Client: My target is a phage tail assembly protein from Candidatus Hamiltonella defensa, or possibly one domain of it: MKSIALSKPIKVHNETISVLDIQEPTFDQVEKFGIPFSYSERGDMRLDTRSALAYLPELAGIPRSSAQQLALHDVFVASMTLVGFF

My starting binder is a nanobody, numbered sequentially along its chain: QVQLVESGGGLVQPGGSLRLSCAASGSFFLVYLMGWYRQAPGEQRESVASMNILGDAKYADSVKGRFTISRDNAKNTVALQMNSLKPEDTAVYYCHADALQGVILRRYWGQGTQVTVSS

Structure prediction before any mutation:
Amino acid sequence: MKSIALSKPIKVHNETISVLDIQEPTFDQVEKFGIPFSYSERGDMRLDTRSALAYLPELAGIPRSSAQQLALHDVFVASMTLVGFF
Amino acid sequence: QVQLVESGGGLVQPGGSLRLSCAASGSFFLVYLMGWYRQAPGEQRESVASMNILGDAKYADSVKGRFTISRDNAKNTVALQMNSLKPEDTAVYYCHADALQGVILRRYWGQGTQVTVSS
């Protein structure tokens, strides 16, 4: 589990949170959502944002509507945190 | 597109201290990882210390307990406090920043700063 301090708070079930706790993905989640990154021929890492965004509500234990409130900065920090589990 | 400016190198006696600093500027969404590599003459560049945006630090075994990395995310700066310096720490020290631009994470390097530890 990794905790992320949010740059902008979000609402979850009528509560405001400023910290997002991201769990490690399970086998079933990896099967469902795939690998959230790839490497180019030059070795640069590319985020797969469709995959990463599909993981986040489940790994953070929040509804998709709450995840949609995340600031773009926080989305990318969370996505890089997710990449770090692999 | 991303520039790194290093400072703080120099000549010091064994047992002395130095503090290296590095600032990243330019076009990026965020700087995920910042850190330091070093390269002595005739050797490969090796990792010394790094810190990600969450504050997780990693150190080479040869510097643990002597070097401390710190980072200011608001300023995109990283510093390396080097204590109890030994002649074997003599090297060019290179700052790096792994910056996310769009969906691409790419590593950028500073110009290097010389650290010399001599008796």

Where does it sit?

Consultant: On a site combining target strand residues, including K2, I4 and D44 through L47, with a largely hydrophobic helical surface around F76, V77 and M80. The nanobody's CDR3 pairs with the strand at M45 and L47, CDR1 lies against the helix, and CDR2 reaches toward V77, I4 and K2. All structures and binding effects here are computed estimates, untested by experiment. Each trial mutates the template, meaning the best binder so far, and is compared with it.

Client: The first trial is V103Y, in CDR3. Does this variant lose affinity for the target?

Consultant: No, predicted affinity is about the same. V103 packs against the target's L47 and shares a backbone hydrogen bond with it. Tyrosine loses the packing but keeps the bond, which suggests that the main chain matters more here than the side chain. The template keeps valine.

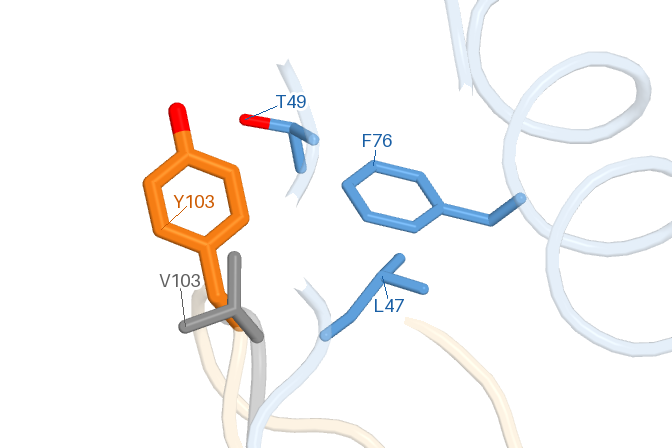
V103Y near target L47, T49 and F76, with the old side chain gray, the new one orange and target residues blue. Here and below, any dashes link polar atoms that lie close in one sampled model; the text follows the consensus of the predictions, so the two can differ.

Client: Does I53A in CDR2, together with L105E in CDR3, leave binding unchanged?

Consultant: No, predicted binding drops sharply, and the variant cannot be placed reliably on the target. I53 rests against the target's V77, while L105 touches M45 and M80 and hydrogen-bonds to the M45 backbone. Alanine shrinks one hydrophobic side chain, and glutamate brings a charge toward the methionines. Either could be responsible.

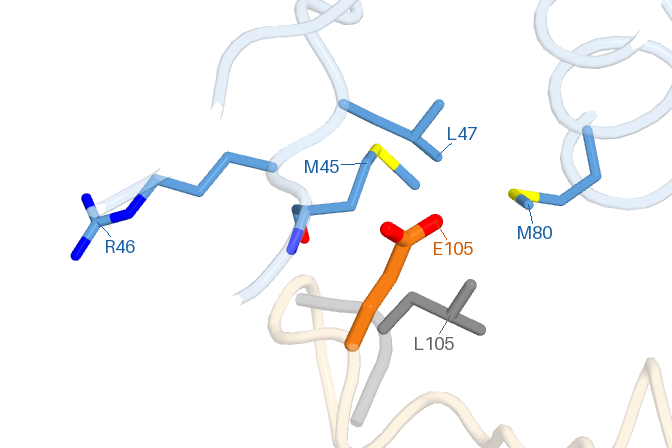
L105E, laid onto the earlier design's pose, near target M45, R46, L47 and M80.

Client: What does D56A, in CDR2, do to binding?

Consultant: It greatly weakens predicted binding, leaving no dependable docked position. D56 forms a salt bridge with the target's K2. Alanine has no charge to offer the lysine, so I infer that this pairing helps anchor CDR2.

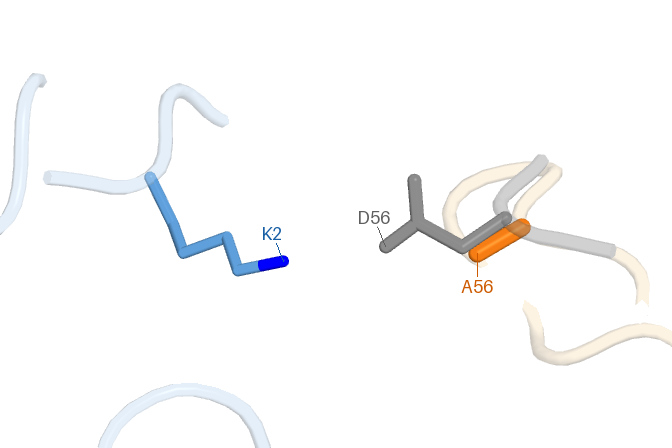
D56A beside target K2.

Client: Does the Y32F variant, in CDR1, lose affinity?

Consultant: Yes, a large loss is predicted, and the binding mode becomes uncertain. Y32 lies against the target's M80. Phenylalanine keeps the ring and removes only the hydroxyl, so that packing does not explain the result. The hydroxyl may matter, though I have no specific partner to point to.

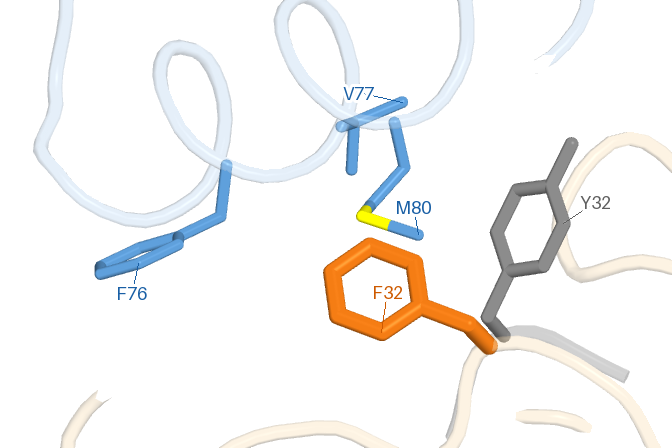
Y32F near target F76, V77 and M80.

Client: Does L30E, also in CDR1, leave binding unchanged?

Consultant: No, modelled binding goes far down, with no convincing arrangement of the two proteins. L30 only grazes the target's H73, F76 and V77. Even so, this surface is mostly nonpolar, and a carboxylate could lose its surrounding water there with little in return.

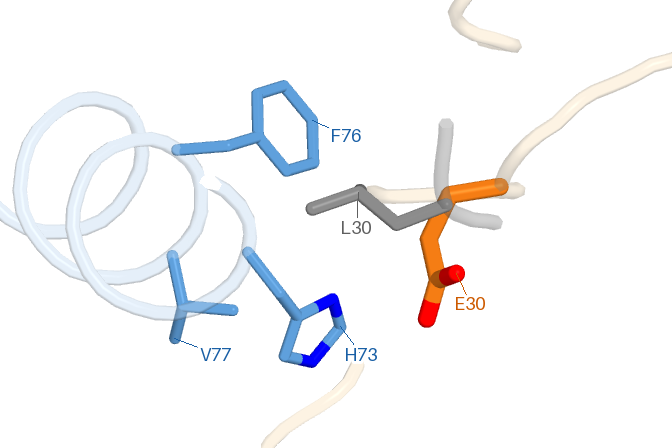
L30E facing target H73, F76 and V77.

Client: What does R106L, in CDR3, do to binding?

Consultant: It is expected to weaken binding severely, and no reliable complex emerges. R106 lies against the target's D44 and forms a salt bridge with it. Leucine is shorter and uncharged, so it probably leaves that acid without a suitable partner.

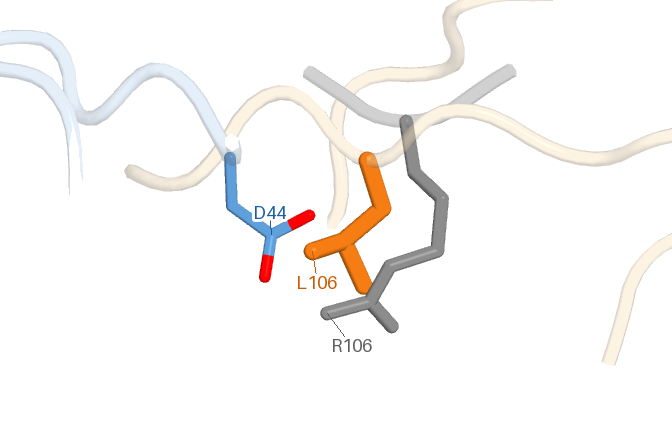
R106L beside target D44.

Client: Does the L30D variant lose affinity?

Consultant: Yes, predicted affinity falls steeply, and the placement is again doubtful. Aspartate carries glutamate's charge on a shorter side chain. Neither length works where leucine brushes the target's H73, F76 and V77, which fits a preference for a nonpolar residue.

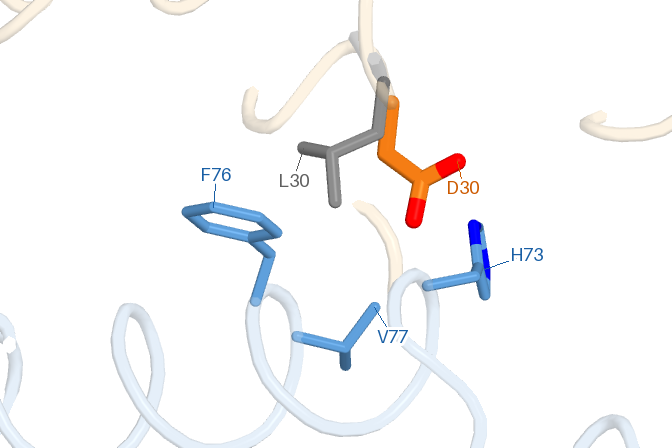
L30D, laid onto the earlier design's pose, near target H73, F76 and V77.

Client: Does Y32M with L105W leave binding unchanged?

Consultant: No, computed binding is much worse, without a trustworthy fit. Both original residues touch the target's M80, and L105 also meets M45. Methionine removes the aromatic ring at 32, while tryptophan adds bulk that might crowd the strand pairing. This trial cannot separate their effects.

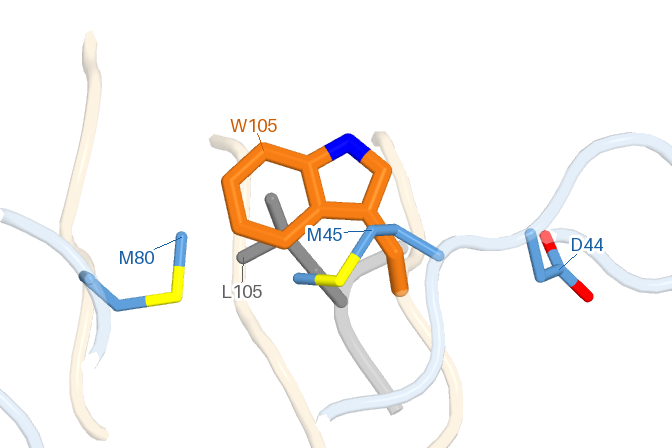
L105W, laid onto the earlier design's pose, near target D44, M45 and M80.

Client: What does L30S do to binding?

Consultant: It weakens predicted binding heavily, and the nanobody has no well-defined position. Serine is neutral, so charge cannot be the whole explanation at 30. All these replacements remove leucine's hydrophobic bulk, which may support the loop or shelter the target's F76 and V77 more than its light contact suggests.

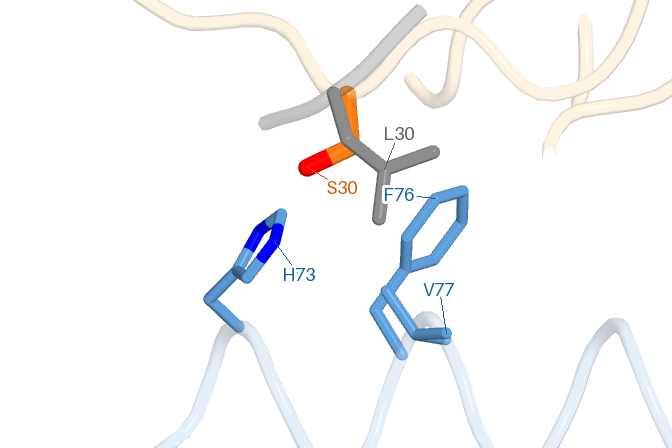
L30S facing target H73, F76 and V77.

Client: Does the I104L variant, in CDR3, lose affinity?

Consultant: No, affinity is essentially preserved in the prediction. Leucine lies against the target's D44 and R46 just as isoleucine does, so the branching seems to matter little. Elsewhere, the binder's L54 picks up contact with target T81, without a clear benefit. The template keeps isoleucine.

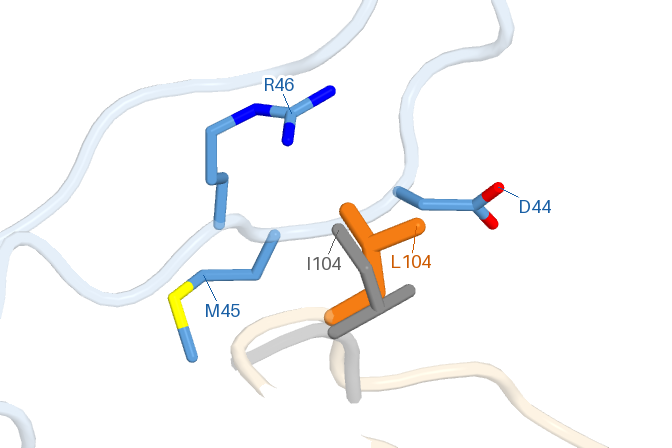
I104L alongside target D44, M45 and R46.

Client: Does Y32M on its own leave binding unchanged?

Consultant: No, predicted binding goes far down, and the docking is unreliable. A flexible hydrophobic chain apparently cannot replace tyrosine against the target's M80. Since this mutation is so damaging alone, its earlier pairing with L105W tells us little about tryptophan.

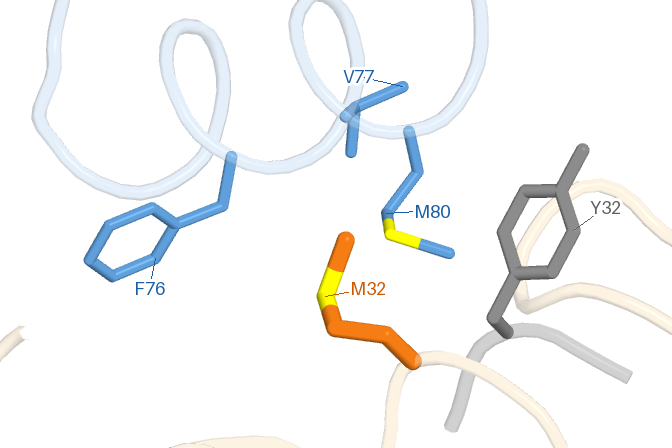
Y32M near target F76, V77 and M80.

Client: What does D56E do to binding?

Consultant: It strengthens predicted binding. Glutamate keeps the salt bridge to the target's K2 and also packs against that lysine. Its extra methylene plausibly lets it reach the charge more comfortably. Together with the alanine result, this points to a need for an acid here. D56E joins the template.

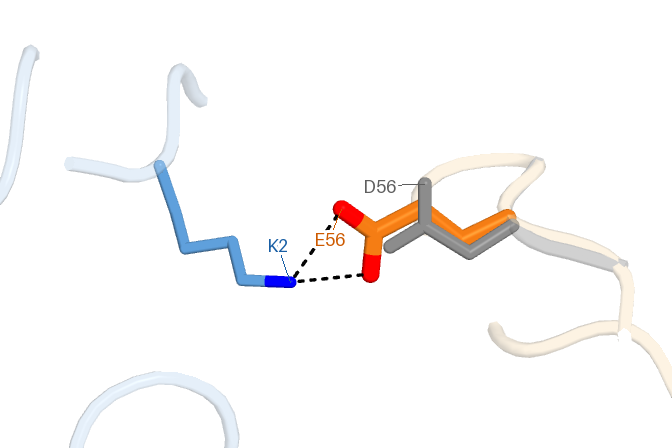
D56E beside target K2.

Client: Does a variant with F29N in CDR1 and L105G lose affinity?

Consultant: No, it is predicted to gain affinity. N29 still touches the target's F76, as phenylalanine does. G105 gives up leucine's packing against M45 and M80 but retains the backbone hydrogen bond to M45. Meanwhile, the binder's L30 gains contact with M80 and its L54 with K2, while E56 stops packing against K2 and I104 against D44.

Removing bulk may let the loops settle differently, with L30 taking over some coverage of M80. Neither mutation is tested alone, so the credit belongs to the pair. Both enter the template.

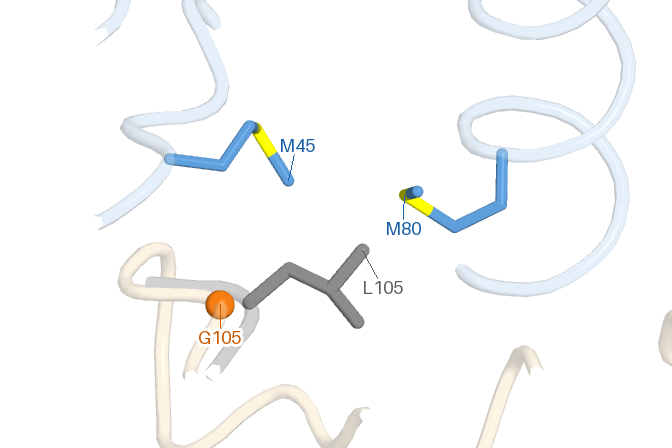
L105G near target M45 and M80.

Client: Does Y32N leave binding unchanged?

Consultant: No, modelled binding declines sharply, with no credible binding mode. Asparagine is polar but much smaller than the tyrosine resting on the target's M80. Since phenylalanine and methionine also fare badly on an earlier template, the position may need both the ring and its hydroxyl.

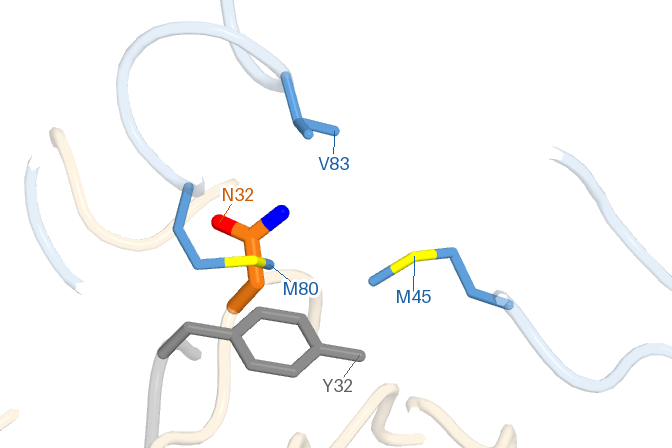
Y32N near target M45, M80 and V83.

Client: What does L100I, in CDR3, do to binding?

Consultant: It greatly weakens predicted binding, and the complex becomes uncertain. In this template, L100 nestles against the target's F76 and M80. Isoleucine has the same size but branches closer to the backbone, which could spoil the fit or shift the loop. Hydrophobicity alone seems insufficient here.

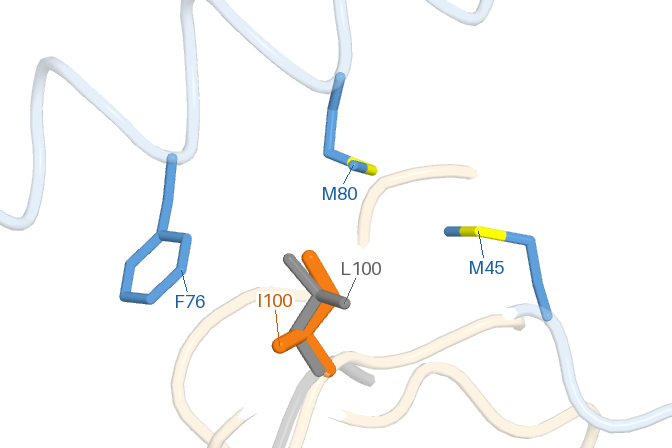
L100I near target M45, F76 and M80.

Client: Does a variant with L54T and E56L, both in CDR2, lose affinity?

Consultant: Yes, the expected loss is large. T54 keeps leucine's contact with the target's K2 and adds T81, and the binder's Y32 gains contact with M45. However, L56 only skims K2, and the salt bridge is gone. Given D56A, the missing charge is the likelier cause, although threonine may contribute.

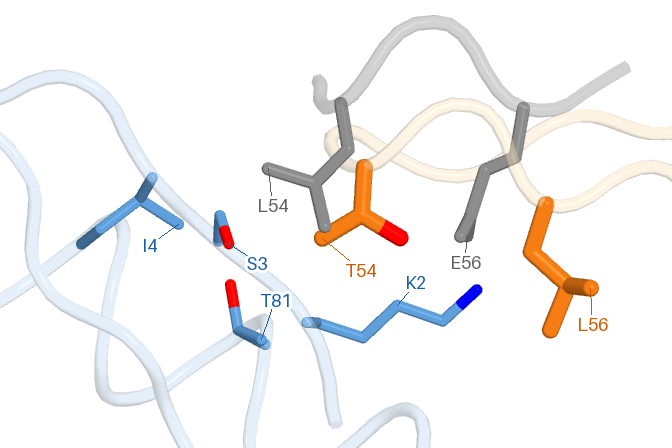
L54T and E56L near target K2, S3, I4 and T81.

Client: Does R106H leave binding unchanged?

Consultant: No, predicted binding goes down a long way. Arginine's packing and salt bridge with the target's D44 give way to a faint touch. Histidine is shorter and mostly uncharged at neutral pH. As with leucine, the loss suggests that D44 needs a long, positively charged partner.

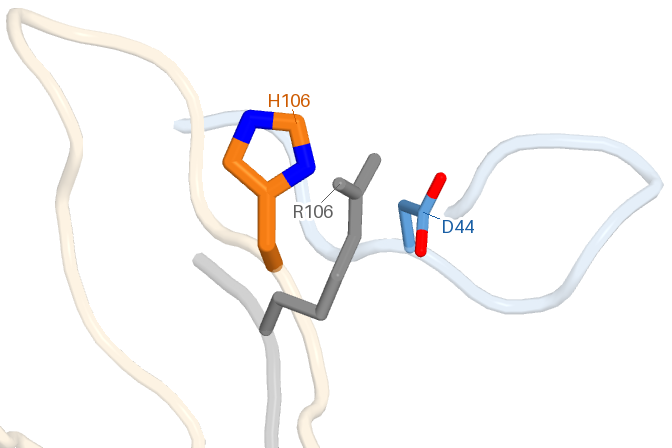
R106H beside target D44.

Client: What do L54F and G105S do to binding together?

Consultant: They weaken computed binding drastically, and no placement is dependable. In the template, L54 sits against the target's K2, and G105 hydrogen-bonds to the M45 backbone. Phenylalanine might crowd the K2 region, or serine might disturb a close approach that glycine allows. I cannot tell which matters.

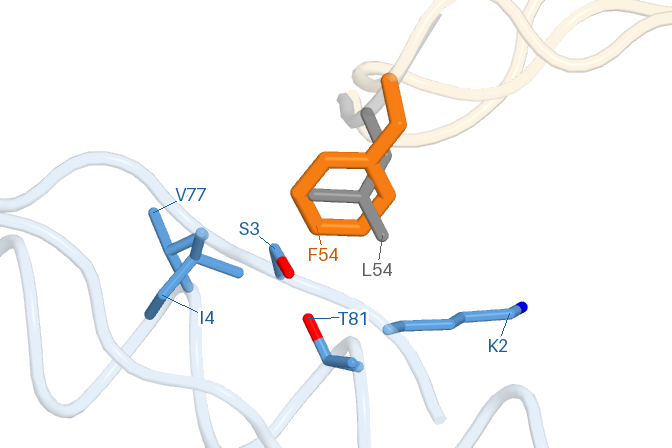
L54F near target K2, S3, I4, V77 and T81.

Client: Which design is best overall?

Consultant: The one carrying F29N, D56E and L105G. It is predicted to bind far better than the starting nanobody, with a confidently modelled interface.

Its sequence is: QVQLVESGGGLVQPGGSLRLSCAASGSFNLVYLMGWYRQAPGEQRESVASMNILGEAKYADSVKGRFTISRDNAKNTVALQMNSLKPEDTAVYYCHADALQGVIGRRYWGQGTQVTVSS

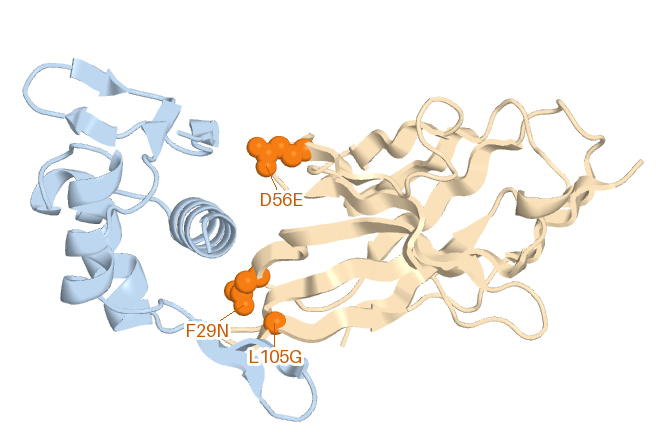
The final complex, with the target pale blue, the binder pale orange and side chains that differ from the start shown as orange spheres.

Client: So what does this target want from a binder?

Consultant: The predictions favor two charge pairs: an acid at binder position 56, preferably glutamate, for target K2, and arginine at 106 for target D44. On the helical surface around target F76, V77 and M80, they favor leucine at binder positions 30 and 100 and tyrosine at 32.

They also favor preserving the backbone pairing of binder positions 103 and 105 with target L47 and M45. Side chains along this stretch have some freedom: valine or tyrosine serves at 103, and isoleucine or leucine at 104. Glycine at 105 is favored in combination with asparagine at 29. Keeping I53 and L54 is the cautious choice, since neither is changed on its own.

The predictions argue against neutralizing either salt bridge, putting acidic or small polar residues at 30, and assuming that similar residues are interchangeable, since even Y32F and L100I are expected to cost a great deal of binding.